The target is a DUF374 domain-containing protein from uncultured Fibrobacter sp., possibly a single domain of it, and the binder is a nanobody.

Target sequence: MASLWIKSLRVKLKTPDSFSPGILGIWHRDLLAATAAFKNWGVHAFISESGDGEIFATLAQQFGYIVTRGSSSHGASNIRHILDALQQGHFAGMALDGPRGPALQIKPGSLWLSQKSNRPLWMVSARYGAHFTLKTWDKFILPLPLTSIDIEIKYL

Starting nanobody: QVQLQESGGGLVQAGGSLRLSCAASGRTSSIYQMGWFRQAPGKEREFVATVLFDDNLKVYADFVKGRFTLSRDNAKNMVYLQMNSLKPEDTAVYYCGATLSGRLRLSAGEYDYWGQGTQVTVSS

The predicted pose of the binder on its target:
Amino acid sequence: MASLWIKSLRVKLKTPDSFSPGILGIWHRDLLAATAAFKNWGVHAFISESGDGEIFATLAQQFGYIVTRGSSSHGASNIRHILDALQQGHFAGMALDGPRGPALQIKPGSLWLSQKSNRPLWMVSARYGAHFTLKTWDKFILPLPLTSIDIEIKYL
Amino acid sequence: QVQLQESGGGLVQAGGSLRLSCAASGRTSSIYQMGWFRQAPGKEREFVATVLFDDNLKVYADFVKGRFTLSRDNAKNMVYLQMNSLKPEDTAVYYCGATLSGRLRLSAGEYDYWGQGTQVTVSS
């Protein structure tokens, strides 16, 4: 059911003139839109080891993401896998505001990863047609089936 | 069965420009993606630029830094790489590659068909 929902979304993607493999930084609230937008890109996604993270990891794998799980206790060793992928010329993806927020505040992890890998950090923004916004810390956005989503990627 | 033929290589001074072309023939309707790779002596084949045919998504290697522009002409089954502001470090054999895969491919080992290569030499 979630698979059909994501496939129904009408994504329009605008990339910068010099778009290269690097880190796709996304707000936590936009994770569903991102899943639709970057499906089958082979993006290396860094996803928390929480129960909600496990559900999202399973969904992302169905859409061609390569998932690396991490927690505060294992984060340092698992981030090495993401660094290796970036250095090999792949895309990586992570939430800018981390797994627990605060919402819309960039955590240092994505900036550190960009500096360490010497790869660009791309800011992903989403504009939605019909949608709901959940009453959660991140104000998570649920796009309605068949709605349009405009994705814009800019250098951060 | 897809055949690729590159052209447009040559010798140019640093700061100059070249335009590479890749002509695709055969079962071109099955191509999902075409791209350019380069190989300097003693080095592995390195990703330069690619275009995904379904949505015209273009991805460039970081070292390109806006100097190269990839374009395509669907009517002629052609992909072009306009290379500006060339540096001696850009000296390599440039290969056109194609894949029938339905996924974005950025590694040489993931491409199914290759041209013969065209030499680009940038003198200082």

Residues are numbered sequentially along each chain, without an antibody numbering scheme. The site consists mostly of target loops and includes Ser18, Phe19, Pro21, Asn40, Trp41 and Phe91. The nanobody meets it with Leu57 and Val59 in CDR2, Arg103, Leu104 and Leu106 in CDR3, and backbone hydrogen bonds from framework residues Tyr60 and Gly66. All structures and binding effects here come from computer modelling, not measurement. Each mutant carries one substitution in the parent, meaning the best nanobody so far.

What happens when L57M puts methionine in CDR2?

Result: The mutant is far less likely to bind, by the model, and is dropped. Leu57 rests against the target's Phe19 and Trp41, whereas with methionine no reliable binding arrangement emerges. Both side chains are hydrophobic, so leucine's compact, branched shape may be what matters.

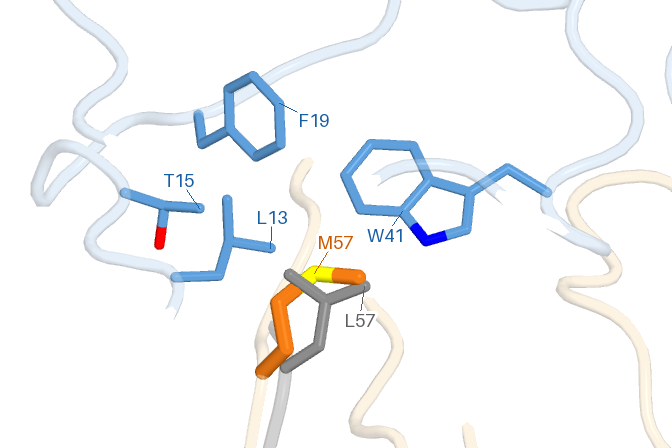
L57M near target Leu13, Thr15, Phe19 and Trp41, with the old side chain gray, the new one orange and the target's residues blue. Here and below, any dashes link polar atoms that lie close in one sampled model; a bond that most other predictions lack is treated as absent in the text.

How does V59I, two positions along, compare?

Result: It is predicted to stabilize the complex and becomes the parent. Val59 touches the target's Pro21 and Phe91. Isoleucine keeps both and also reaches Phe19, although the binder's Leu57 loses contact with that ring. The extra carbon probably fills this nonpolar patch more fully.

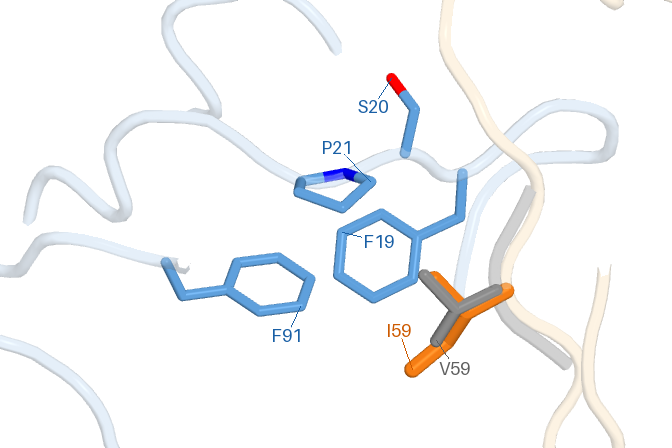
V59I with target Phe19, Ser20, Pro21 and Phe91.

What does G102E do in CDR3?

Result: The substitution is predicted to be helpful and is carried forward. Glycine and glutamate alike only graze the target's Asn40, so direct contacts do not explain the gain. The binder's Leu57 does return to Phe19, suggesting a possible indirect effect.

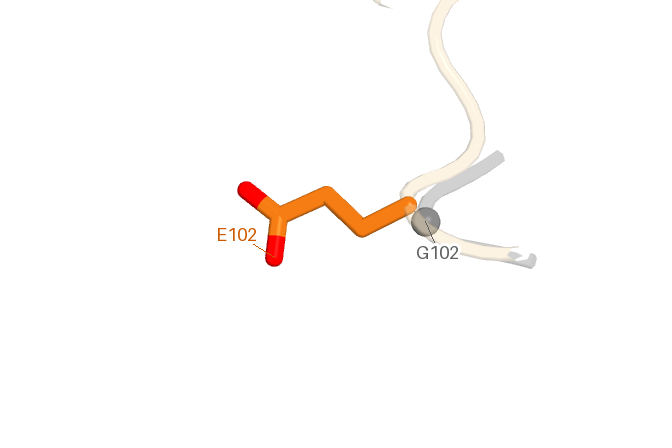
G102E, with no target residue close enough to be drawn.

How does an aromatic ring fare at position 57, in L57F?

Result: The model predicts strong destabilization, and leucine stays. In this parent, Leu57 lies against the target's Thr15, Phe19 and Trp41. Phenylalanine merely brushes Trp41, and the binder's Arg103 loses its contact with Asn40. As with methionine, hydrophobicity seems insufficient without the right shape.

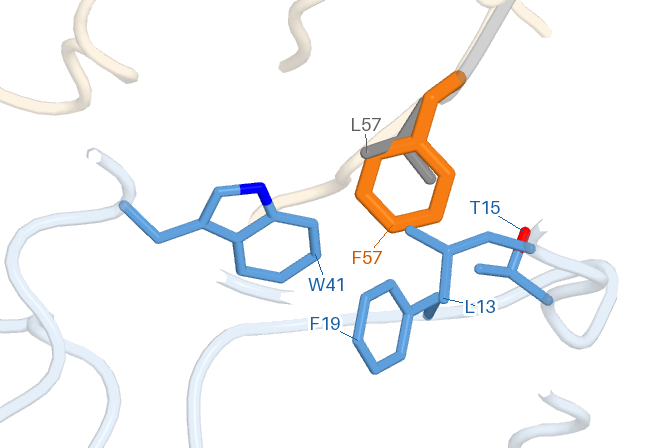
L57F with target Leu13, Thr15, Phe19 and Trp41.

What follows from placing a charge in CDR3 with L104E?

Result: This is predicted to be very harmful and is discarded. Leu104 makes a backbone-to-backbone hydrogen bond with the target's Asn40, while its side chain meets Trp41 and Phe91. The model cannot place the mutant with confidence. A carboxylate between those rings would probably give up water without gaining a charged partner.

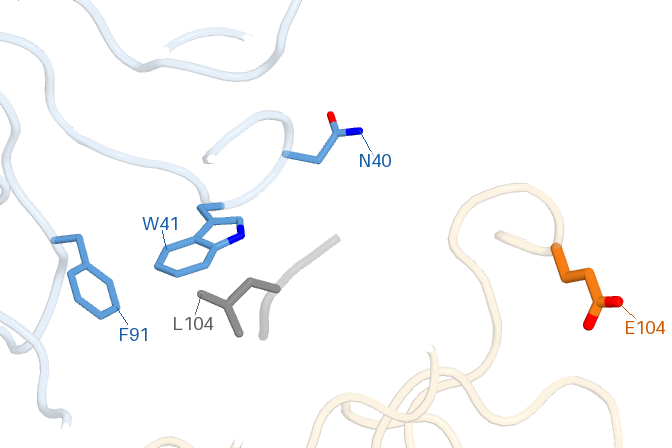
L104E laid onto the parent's pose, with target Asn40, Trp41 and Phe91.

What changes when I59F enlarges the CDR2 side chain?

Result: It is predicted to be harmless but no improvement, so the parent stands. Phenylalanine keeps the target's Phe19 and Phe91 and exchanges Pro21 for Trp41. The binder's Tyr60 gains contact with Ser18, but Leu57 loses Thr15, Phe19 and Trp41. Gains and losses may roughly cancel.

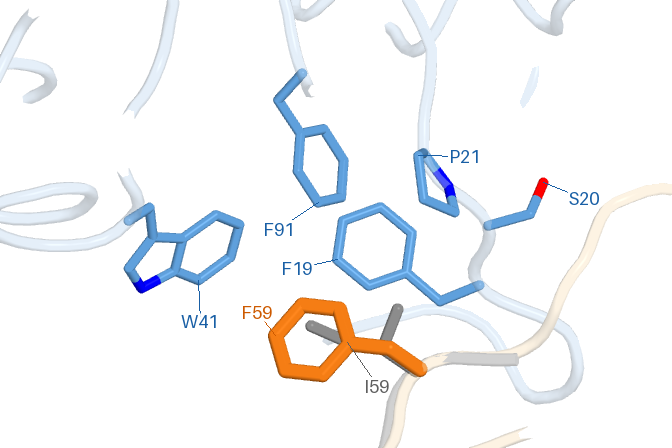
I59F with target Phe19, Ser20, Pro21, Trp41 and Phe91.

And what of an acidic residue there, I59E?

Result: Binding becomes much less likely, by the model, and isoleucine is retained. Ile59 sits against the target's Phe19, Pro21 and Phe91, while the glutamate mutant has no dependable modelled position. Those three nonpolar side chains offer little to compensate a buried charge.

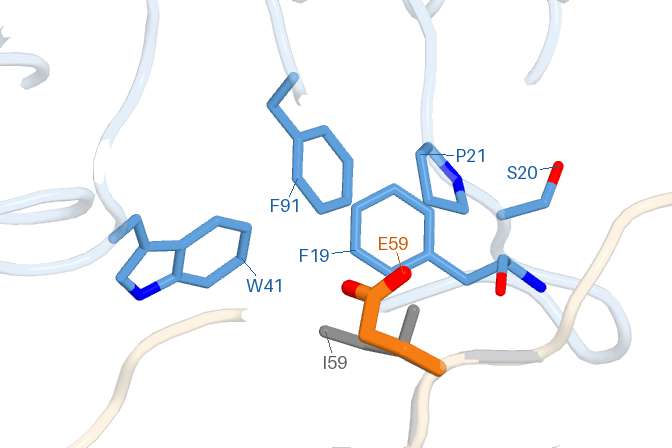
I59E laid onto the parent's pose, with target Phe19, Ser20, Pro21, Trp41 and Phe91.

How does position 104 respond to tyrosine, in L104Y?

Result: The substitution is predicted to destabilize the complex severely and is set aside. Leucine's contacts with the target's Asn40, Trp41 and Phe91 give way to an uncertain arrangement. Tyrosine may be too bulky or too polar at its tip. Together with glutamate, it suggests a preference for a modest, nonpolar side chain.

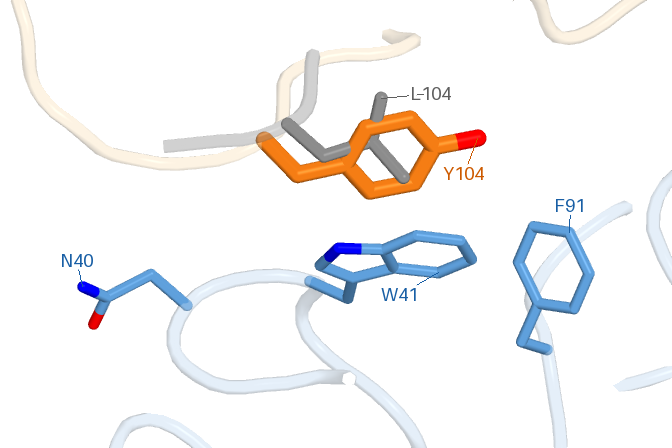
L104Y with target Asn40, Trp41 and Phe91.

What is the effect of an amide in CDR3, introduced by L106Q?

Result: The predicted harm is large, and the parent is unchanged. Leu106 leans on the target's Phe91. Glutamine replaces that contact with a hydrogen bond to the backbone of target Gly89. Such a bond competes with water and apparently does not repay the lost hydrophobic contact.

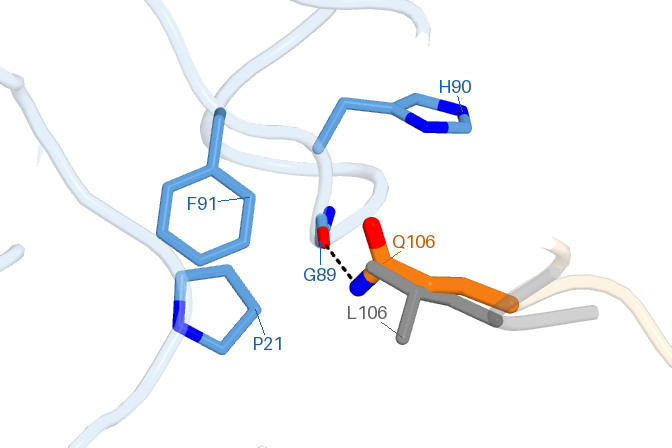
L106Q with target Pro21, Gly89, His90 and Phe91.

What happens when R103W swaps a positive charge for a large ring?

Result: Predicted stability is about the same, and arginine stays. Both side chains contact the target's Asn40. Tryptophan also reaches target Gly64, and the binder's Tyr60 picks up Ser18, but these additions bring no clear benefit.

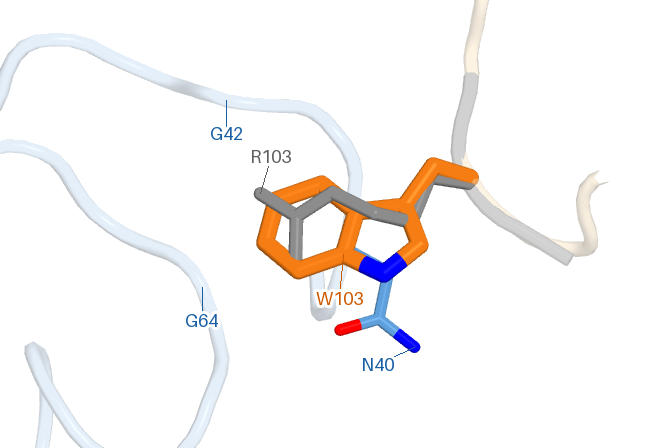
R103W with target Asn40, Gly42 and Gly64.

Where does I59Y leave the design?

Result: The mutant is much less likely to bind, by the model, and is not kept. Isoleucine's fit against the target's Phe19, Pro21 and Phe91 is replaced by no convincing arrangement. Since phenylalanine is tolerated here, the likely problem is tyrosine's hydroxyl, which adds length and needs a hydrogen-bond partner.

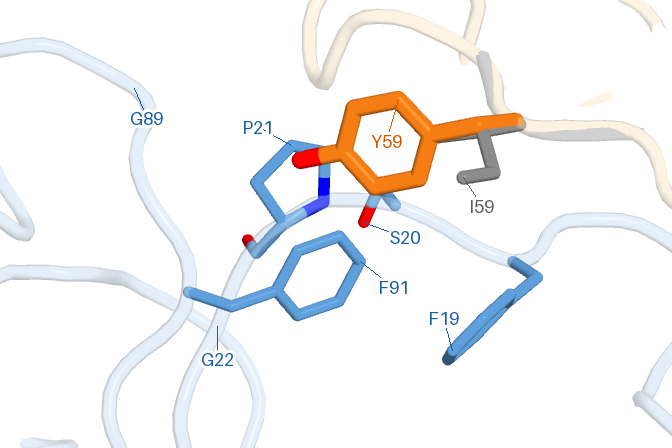
I59Y laid onto the parent's pose, with target Phe19, Ser20, Pro21, Gly22, Gly89 and Phe91.

What does L52R contribute from elsewhere in CDR2?

Result: The complex is predicted to be stabilized, and this mutant becomes the parent. Leu52 has no consistent contact with the target, and arginine only skims Trp41. The binder's Tyr60 gains Ser18, while Leu104 loses Phe91. Arginine can interact favorably with aromatic rings, but so light a touch leaves the gain largely unexplained.

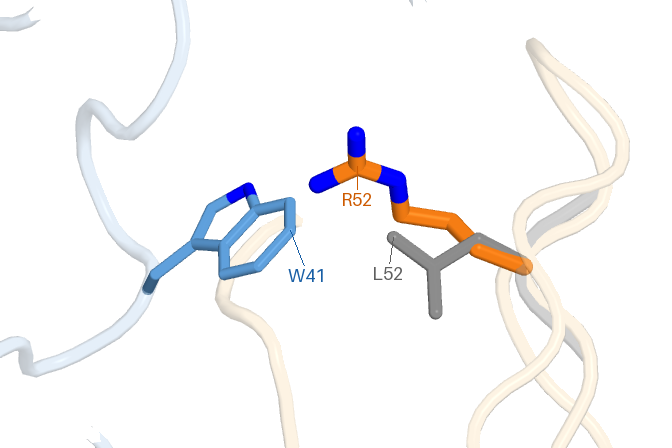
L52R with target Trp41.

How does a neutral, polar residue do at position 103, in R103Q?

Result: The model finds it harmless, with no advantage to carry forward. Glutamine contacts the target's Asn40 as arginine does, and the binder's Leu104 regains Phe91. With three quite different side chains faring alike, this position appears to need neither a charge nor a ring.

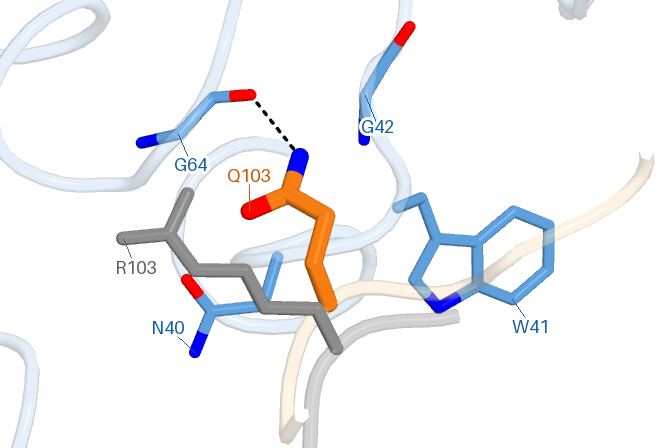
R103Q with target Asn40, Trp41, Gly42 and Gly64.

What if I59V restores the original valine in this parent?

Result: The mutant is about as likely to bind, by the model, and isoleucine remains. Valine keeps the target's Pro21 and Phe91 but touches Ser20 instead of Phe19. The binder's Gly66 recovers its backbone hydrogen bond to Ser18, and Leu104 meets Phe91 again. Isoleucine's earlier advantage may therefore depend on the surrounding sequence.

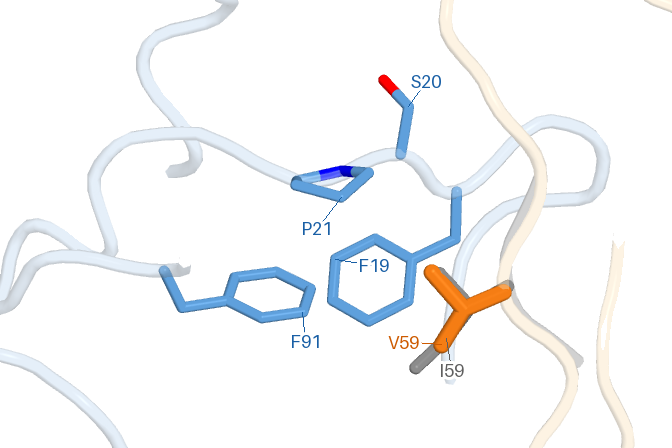
I59V with target Phe19, Ser20, Pro21 and Phe91.

How does position 106 take an aromatic side chain, in L106F?

Result: This is predicted to be neutral and is not adopted. Phenylalanine lies against the target's Phe91 just as leucine does. Preserving that nonpolar contact seems to be enough, and added size earns nothing.

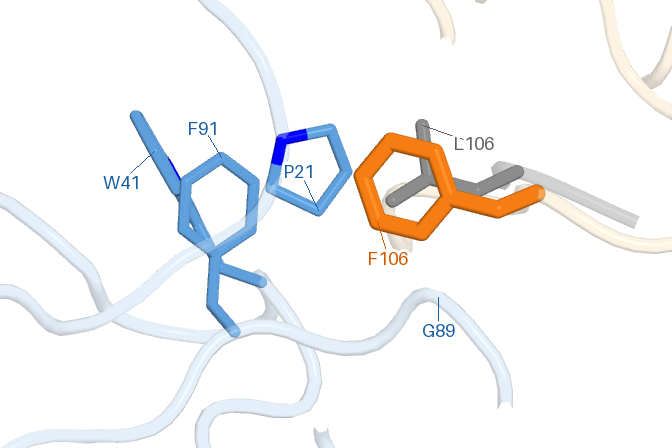
L106F with target Pro21, Trp41, Gly89 and Phe91.

What about a smaller side chain with a hydroxyl, L106T?

Result: It is predicted to destabilize the complex, so leucine is kept. Threonine gives up the target's Phe91 for a hydrogen bond to the Gly89 backbone, and the binder's Tyr60 loses its side contact with Ser18. Glutamine makes the same trade, reinforcing the inference that covering Phe91 is worth more than this bond.

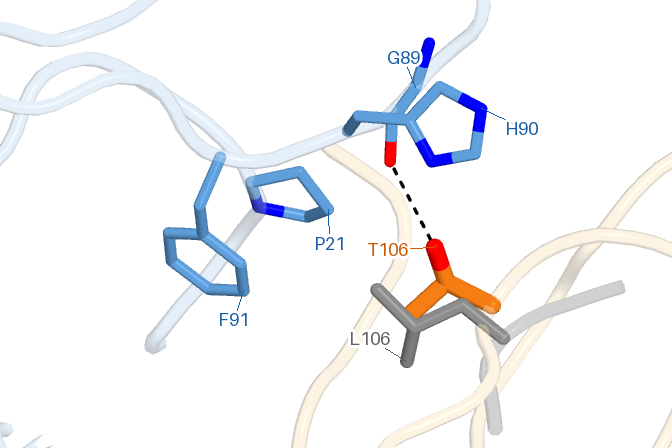
L106T with target Pro21, Gly89, His90 and Phe91.

The best design overall is V59I+G102E+L52R. By the model, it is far more likely to bind than the starting nanobody, and its interface is predicted with confidence.

Final nanobody: QVQLQESGGGLVQAGGSLRLSCAASGRTSSIYQMGWFRQAPGKEREFVATVRFDDNLKIYADFVKGRFTLSRDNAKNMVYLQMNSLKPEDTAVYYCGATLSERLRLSAGEYDYWGQGTQVTVSS

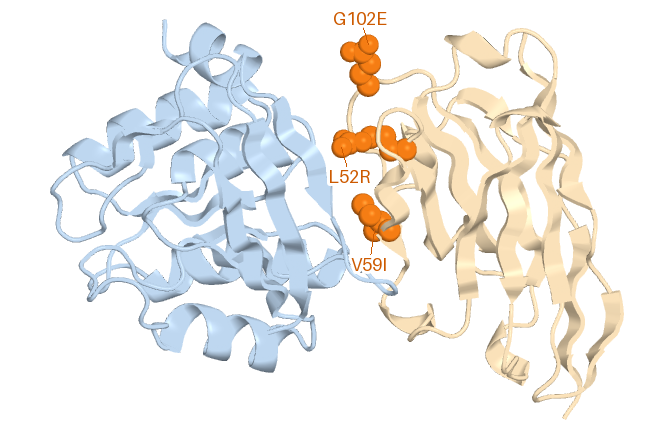
The whole final complex, with the target pale blue, the binder pale orange and the side chains that differ from the start as orange spheres.

The predictions favor a binder that covers the target's Phe19, Pro21, Trp41 and Phe91 with well-fitted nonpolar side chains. Binder positions 57 and 104 do best with leucine among the residues tried. Position 59 accepts isoleucine, valine or phenylalanine, and position 106 accepts leucine or phenylalanine. Around this core, the final model has backbone hydrogen bonds from binder Tyr60 to target Phe19 and from Leu104 to Asn40, plus a salt bridge, never tested by substitution, from binder Asp62 to target Arg119.

Charge is favored at the margins, with Arg52 and Glu102 on the binder, though the reasons are unclear, and position 103 is permissive. The predictions argue against methionine or phenylalanine at 57, glutamate or tyrosine at 59 and 104, and polar residues at 106 that exchange contact with the target's Phe91 for a hydrogen bond.